# Swapping side chains on a minibinder for a 2'-5' RNA ligase family protein

The target is a 2'-5' RNA ligase family protein from Microbacteriaceae.

Target sequence: MKHMVIVAPLEPLTVGESFVVPKFPLHMTLLPPFRVECDWLELSAVVEAIADGTGCLVVDVVGQEGFGPGGGIMVSLVRATDSLLNVHLGLTEALRPLGWTAQEADYNGSGFRPHITGNNEEQVLRGQHFILGEMAIVEMLDLPTVRATYQLSGEGGPTE

Starting binder sequence: SMTPKEKVERIEELMKMLAKNDELDEELKQELFELIEEVLSDDDEEARKKLKEMMMRQMIWYFQ

Predicted structure:
């Protein structure tokens, strides 16, 4: 049984790197924490196929909100576009045959709210724009650990 | 001077302050990271298990 999350980081991540959570780099979660029962190669191949079909993601920061218990996790809200919803839904559909189970159903599907999660050193602000070109699988071990990174090389996003 | 159990309690306190986006000065941030490393490397299996469970819960909320 593996606990995973799929993110689009603002800066490139390095496979094998682990972080203490307050120092985890700025990212936008694409598929909230989930459990999966398939082997790594099956998971990796499915996620790679999604990344190959997904162009770079346009991110517009529109606000801030406290998430989590007591609102203690500050996030920067991102305008919910069809492209962000589609990559999220595409991941859930692709992983369903592999025994995908959301850790918390309320934040998936129609409950998916795109946002950038800050860390103890950095946060993004309302009015900022980003083009995100990477997707990563992070395993939720003792410390979050980068297992794979993929370039978002599909049609329809900004390239080059 | 702190036991592994006391370190876990202090870690929880510091993580709650950070999770609320409270300012931690550099000394408190350094204390947090040192305590985490000390507990994870300690022989006290109960303290390590408790810290790992607390950190898993934090990751679940943080990444949602």
């Amino acid at each position: 049984m593996k606990h995973m999350v799929i993110v689009a980081p603002l800066e490139p991540l390095t496979v094998g790197e682990s972080f203490v959570v307050p120092k985890f780099p700025l990212h936008m979660t694409l598929l909230p924490p989930f459990r999966v029962e398939c082997d790594w190669l099956e998971l990796s191949a499915v996620v790679e196929a999604i990344a190959d079909g997904t162009g770079c993601l346009v991110v517009d920061v529109v606000g801030q909100e406290g998430f989590g218990p007591g609102g203690g996790i500050m996030v920067s809200l991102v305008r919910a576009t069809d492209s962000l919803l589609n990559v999220h839904l595409g991941l859930t559909e692709a992983l369903r045959p592999l025994g995908w189970t959301a850790q918390e159903a309320d934040y998936n599907g129609s409950g998916f709210r795109p946002h950038i999660t800050g860390n103890n050193e950095e946060q993004v602000l309302r009015g900022q724009h980003f083009i995100l070109g990477e997707m990563a699988i992070v395993e939720m071990l003792d410390l979050p650990t980068v297992r794979a990174t993929y370039q978002l090389s599909g049609e329809g996003g900004p390239t080059e | 001077s702190m036991t592994p159990k006391e370190k876990v309690e202090r870690i929880e306190e510091l993580m709650k302050m950070l999770a609320k986006n409270d300012e931690l000065d550099e000394e408190l941030k350094q204390e947090l990271f040192e305590l985490i490393e000390e507990v994870l490397s300690d022989d006290d299996e109960e303290a390590r298990k408790k810290l790992k469970e607390m950190m898993m819960r934090q990751m679940i909320w943080y990444f949602q």

Every structure and every shift in binding described here comes from computation, not experiment.

What happens when the binder's Phe33 goes to Glu and Ile60 to Pro? The pair is predicted to be severely damaging. Phe33, in the second helix, rested on the target's Val20 and Lys23, and Ile60, in the third, on its Gln103. The variant has no reliable pose, but a charge against a greasy patch and a proline inside a helix are both plausible causes.

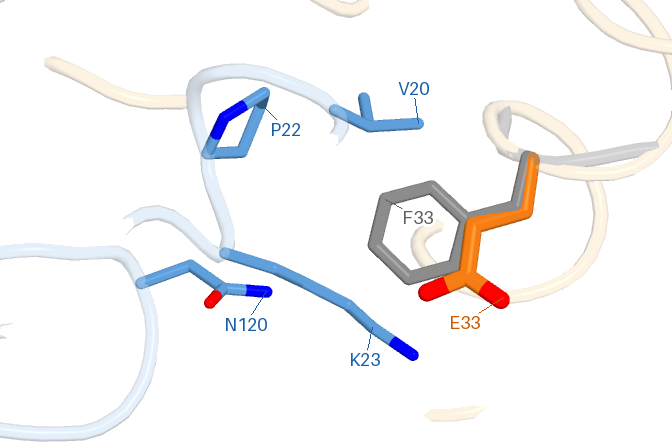
Phe33 to Glu, overlaid on the earlier design's pose near target Val20, Pro22, Lys23 and Asn120, with the old side chain gray, the new one orange and target residues blue. In every panel, a dashed line is a polar contact in that particular model; only those that persist from model to model count as bonds in the text.

How about Ile60 to Thr with Phe63 to Val? This is a poorer predicted binder, again with an uncertain placement. Phe63, late in the third helix, filled a largely hydrophobic pocket that includes the target's Val5, Phe24, His27 and Pro33. Valine may be too short for it, and both newcomers branch close to the backbone, which helices tend to dislike.

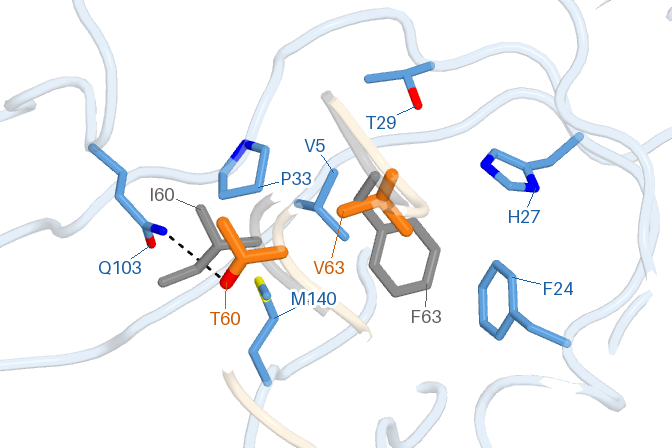
Phe63 to Val and Ile60 to Thr, with target Val5, Phe24, His27 and Gln103.

What do Phe33 to Met and Gln64 to Arg bring? Together they are predicted to be advantageous, and this becomes the running best. Met33 keeps the target's Val20 but lets go of Lys23. At the binder's tip, Gln64 merely lay against the target's Pro33, Glu104 and Tyr107, whereas Arg64 forms a salt bridge with Glu104 and a hydrogen bond to Tyr107. Those bonds are an appealing explanation, though neither swap is tested alone.

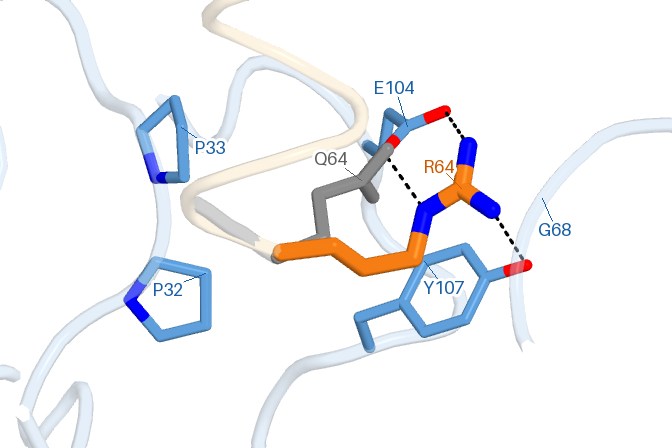
Gln64 to Arg, with target Pro33, Glu104 and Tyr107.

And if Asn21 goes to Asp and Phe63 to Leu? The swaps are predicted to stabilize the complex, and both carry forward. Loop residue 21 trades contact with the target's Asn120 for a backbone hydrogen bond to its Lys23. Leu63 reaches less of the pocket than phenylalanine but keeps the target's Val5, Phe24 and His27, plus the backbone bond to Thr29. Nearby, the binder's Tyr62 gains a backbone bond to His27, so the smaller side chain may let the helix settle differently.

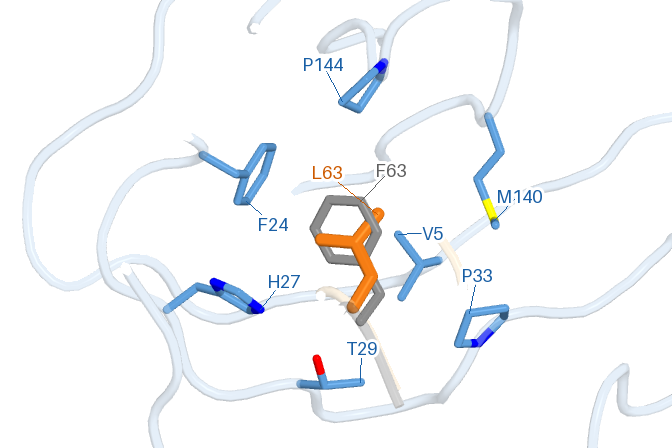
Phe63 to Leu, with target Val5, Phe24, His27 and Thr29.

Where do Leu18 to Ile and Lys29 to Ala lead? They give a poorer predicted binder. Leu18, in the first helix, lay against the target's Lys23 and held it through a backbone hydrogen bond, while Ile18 touches Pro22 instead. Lys29 only grazed the target's Val20, and alanine makes no lasting contact. The lost grip on Lys23 may be the larger cost.

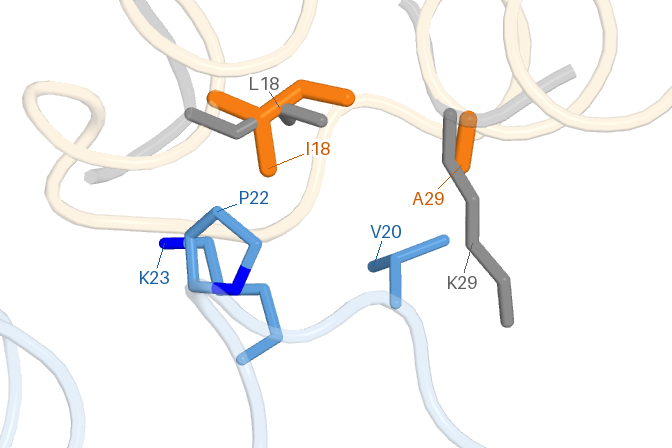
Leu18 to Ile and Lys29 to Ala, with target Val20, Pro22 and Lys23.

What about Lys29 to Ser with Leu63 to Asn? This step is predicted to destabilize the complex badly. Position 29 makes only glancing contact before and after. Asn63 hydrogen bonds to the target's His27 and Thr29 but gives up leucine's packing on Phe24 and His27. The new bonds probably cannot repay the cost of pulling an amide out of water into a greasy pocket.

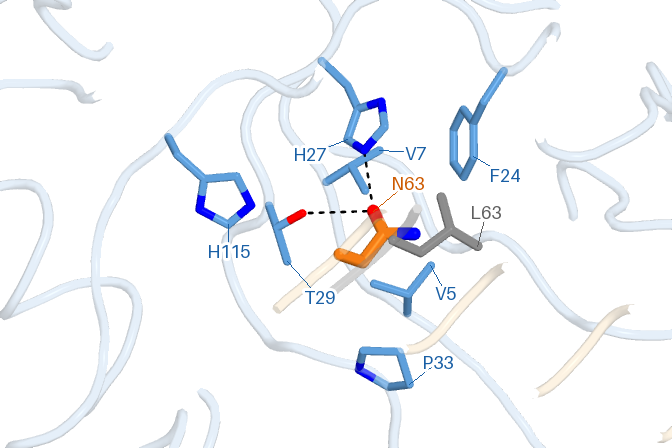
Leu63 to Asn, with target Val5, Phe24, His27 and Thr29.

How does the binder take Met15 to Ile, Asp21 back to Asn, and Leu32 to Val? The result is a better predicted binder and the new running best. Ile15 still sits on the target's Pro22 and Val32 on its Val20, while Asn21 loses the backbone bond to Lys23. Elsewhere, the binder's Lys29 settles onto the target's Lys23, and Ile36 onto its Leu143. Compact hydrophobic side chains may seat the helices more snugly, but no single swap can claim the gain.

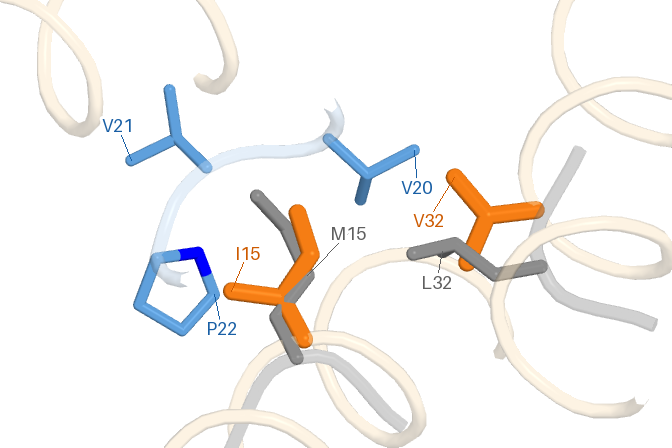
Met15 to Ile and Leu32 to Val, with target Val20, Val21 and Pro22.

What follows from Lys20 to Tyr and Tyr62 to Leu? The combination is predicted to be highly damaging. Lys20 only brushed the target's Asn120, and Tyr20 finds no steady partner. Tyr62 lay among the target's Val21, Pro22 and Ile73, with its backbone bonded to His27. Leu62 keeps only Val21 of these and adds Phe24, suggesting that it cannot cover the surface a ring does.

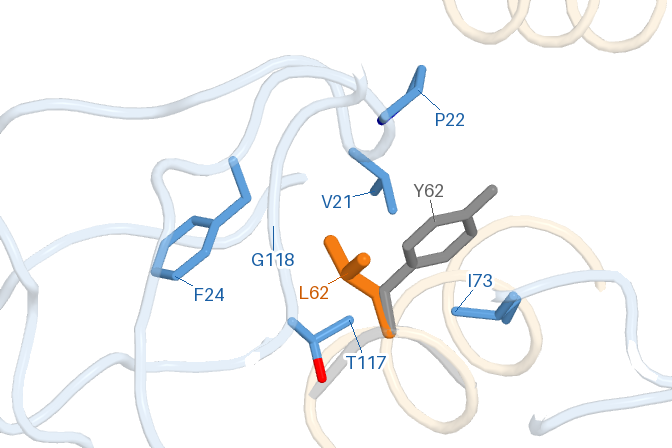
Tyr62 to Leu, with target Val21, Pro22, Phe24 and Ile73.

Suppose Lys20 goes to Leu and Arg64 to Leu? That makes a much poorer predicted binder. Position 20 stays on the fringe, near the target's Asn120. Leu64 still leans on the target's Glu104 and Tyr107, but arginine's salt bridge and hydrogen bond to them disappear, as do the backbone bonds to Thr29 and His115. Packing alone seems a poor substitute here.

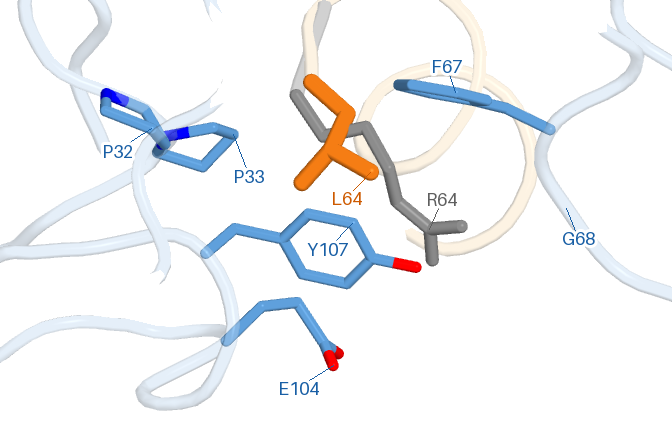
Arg64 to Leu, with target Pro33, Glu104 and Tyr107.

What comes of Gln30 to Lys, Leu40 to Lys and Tyr62 to Phe? The trio is predicted to be tolerated, with no real gain, so the running best stays. Position 30 has no steady target contact either way, and Lys40 adds a salt bridge to the target's Asp142, which leucine simply touched. Phe62 lacks the backbone bond to His27 but keeps the target's Val21, Pro22 and Ile73 and also packs against Phe24, His27, Thr117 and Gly118. The ring may matter more than its hydroxyl.

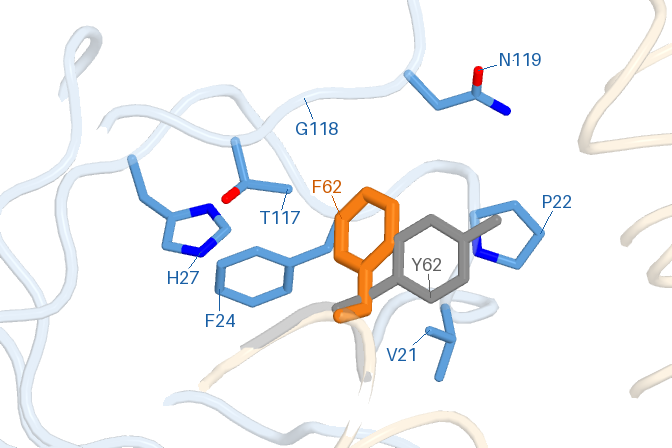
Tyr62 to Phe, with target Val21, Pro22, Phe24, His27 and Thr117.

How do Glu9 to Asp and Trp61 to Leu fare? Predicted binding is essentially unchanged, and neither swap is kept. Position 9 makes no lasting contact with the target in either form. Leu61 rests on the target's Pro69 as tryptophan did, so a modest hydrophobic side chain appears sufficient.

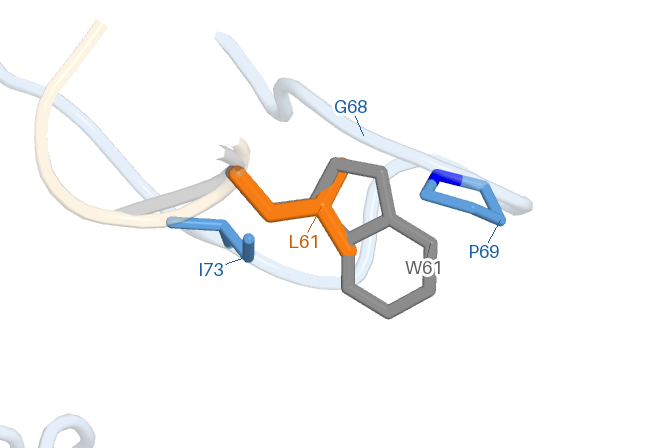
Trp61 to Leu, with target Gly68, Pro69 and Ile73.

What if Tyr62 to Phe comes with Ala19 to Gly? This pairing is predicted to destabilize the complex sharply. Phe62 keeps the target's Val21, Pro22 and Ile73, with its backbone bond moving from His27 to Thr117. Ala19 touched the target's Pro22 and made a backbone bond to Asn120, which glycine only skims, and the binder's Leu18 and Asp25 lose contacts with target Lys23. Since Phe62 was tolerated in other company, suspicion falls on glycine loosening the first helix.

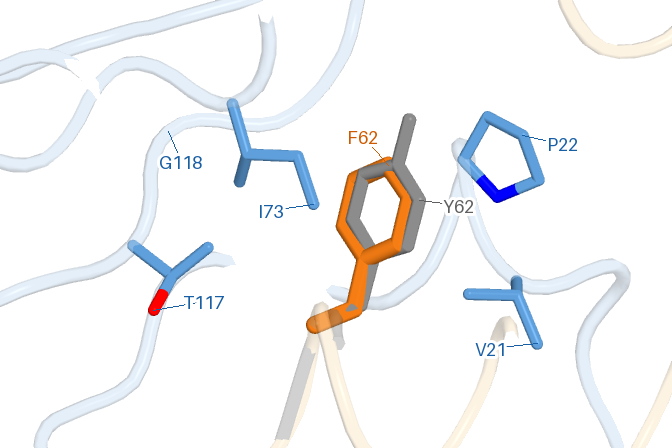
Tyr62 to Phe, with target Val21, Pro22, Ile73 and Thr117.

What is the effect of Ile15 to Gln and Met33 to Leu? They are predicted to be roughly neutral and are not carried forward. Gln15 lies on the target's Pro22 as isoleucine did, so this spot seems to accept a polar side chain. Position 33 exchanges the target's Leu143 for Val20, one hydrophobic partner for another, and the binder's Ile36 also loses Leu143.

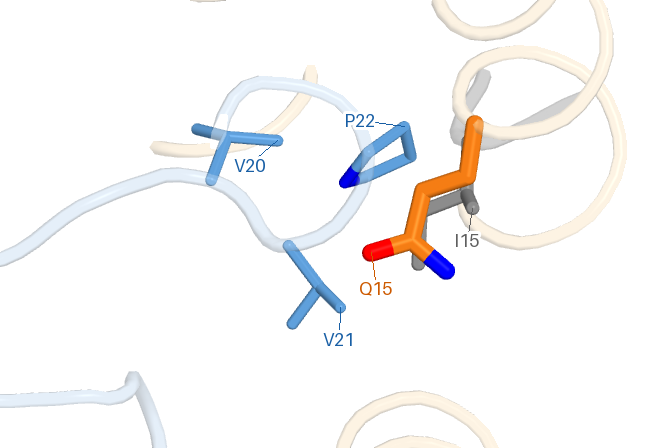
Ile15 to Gln, with target Val20, Val21 and Pro22.

And Lys20 to Phe, Asp25 to Lys and Arg64 to Asp? The set is predicted to be very damaging, and no dependable pose emerges. Lys20 had little contact to lose, but Asp25 formed a salt bridge with the target's Lys23, and Arg64 with its Glu104. Reversing both charges presumably turns attraction into repulsion, outweighing any relief from removing Asp25 near the target's acidic Glu121.

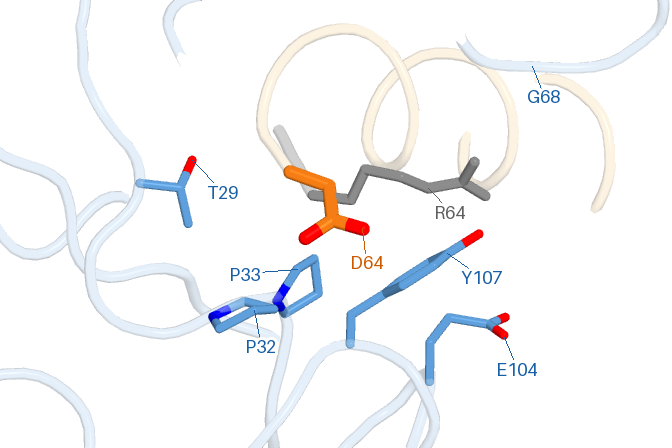
Arg64 to Asp, with target Thr29, Glu104 and Tyr107.

How does Lys29 to Pro combine with Tyr62 to Leu? The variant is a far poorer predicted binder that cannot be placed with confidence. Lys29 had been lying across the target's Val20 and Lys23, and proline probably distorts the second helix. Leucine again removes the ring from the target's Val21, Pro22 and Ile73, so either swap could be responsible.

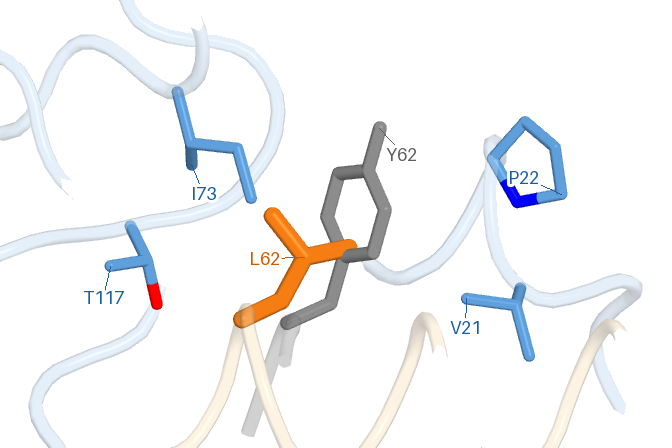
Tyr62 to Leu, with target Val21, Pro22, Ile73 and Thr117.

What happens with Leu40 to Glu and Ile60 to Phe? The swaps are predicted to destabilize the complex. Glu40 puts a negative charge beside the target's Asp142, where leucine had packed. Phe60 keeps the target's Gln103 and exchanges Glu104 for Pro33 and Met140, while the binder's Arg64 loses its backbone bond to target His115. Charge repulsion, a bulky ring nudging the binder's tip, or both could explain the decline.

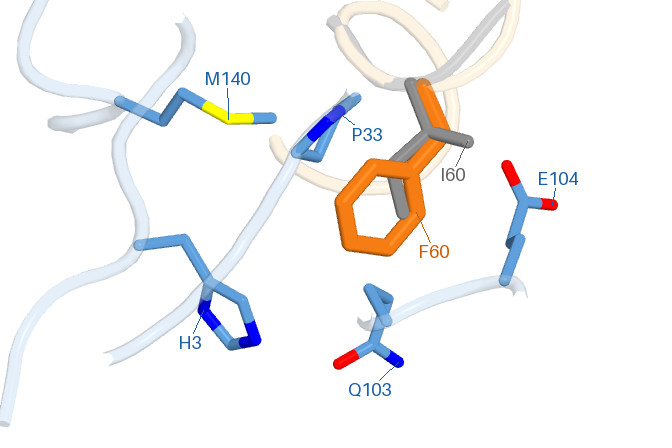
Ile60 to Phe, with target Pro33, Gln103, Glu104 and Met140.

The best design overall carries Met15 to Ile, Leu32 to Val, Phe33 to Met, Phe63 to Leu and Gln64 to Arg. It is a much better predicted binder than the start, with a confidently modelled interface.

Final binder sequence: SMTPKEKVERIEELIKMLAKNDELDEELKQEVMELIEEVLSDDDEEARKKLKEMMMRQMIWYLR

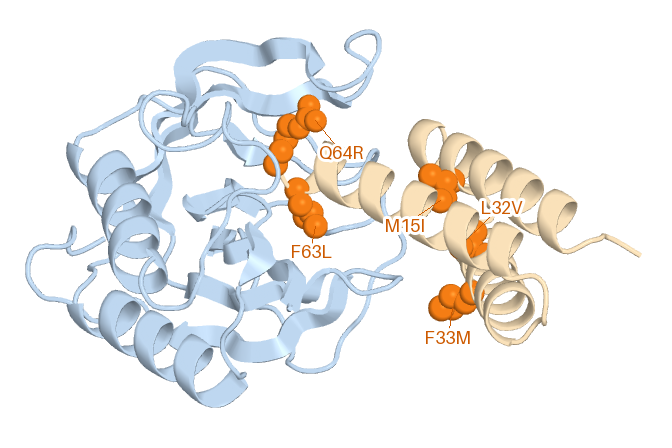
The whole final complex, with the target pale blue, the binder pale orange and the side chains that differ from the start as orange spheres.

So what does this target want? With the caution that swaps always came in groups, the predictions favor an anchor at the binder's C-terminal end: an aromatic ring at 62 against the target's Val21 and Pro22, leucine at 63 in the pocket of Val5, Phe24 and His27, and arginine at 64 for Glu104 and Tyr107. They favor keeping Ile60, while position 61 accepts leucine or tryptophan.

They also favor a second grip on the target's loop from Val20 to Lys23, made by the binder's Leu18, Ala19, Lys29 and Val32, with an acid at 25. Around the target's Asp142 and Leu143, the favored design has hydrophobic residues at 33 and 36, lysine at 52, and leucine or lysine at 40. The predictions argue against proline or glycine in the contacting helices, leucine at 62, short or polar side chains at 63, loss of the positive charge at 64, and like charges facing the target's Lys23, Glu104 or Asp142.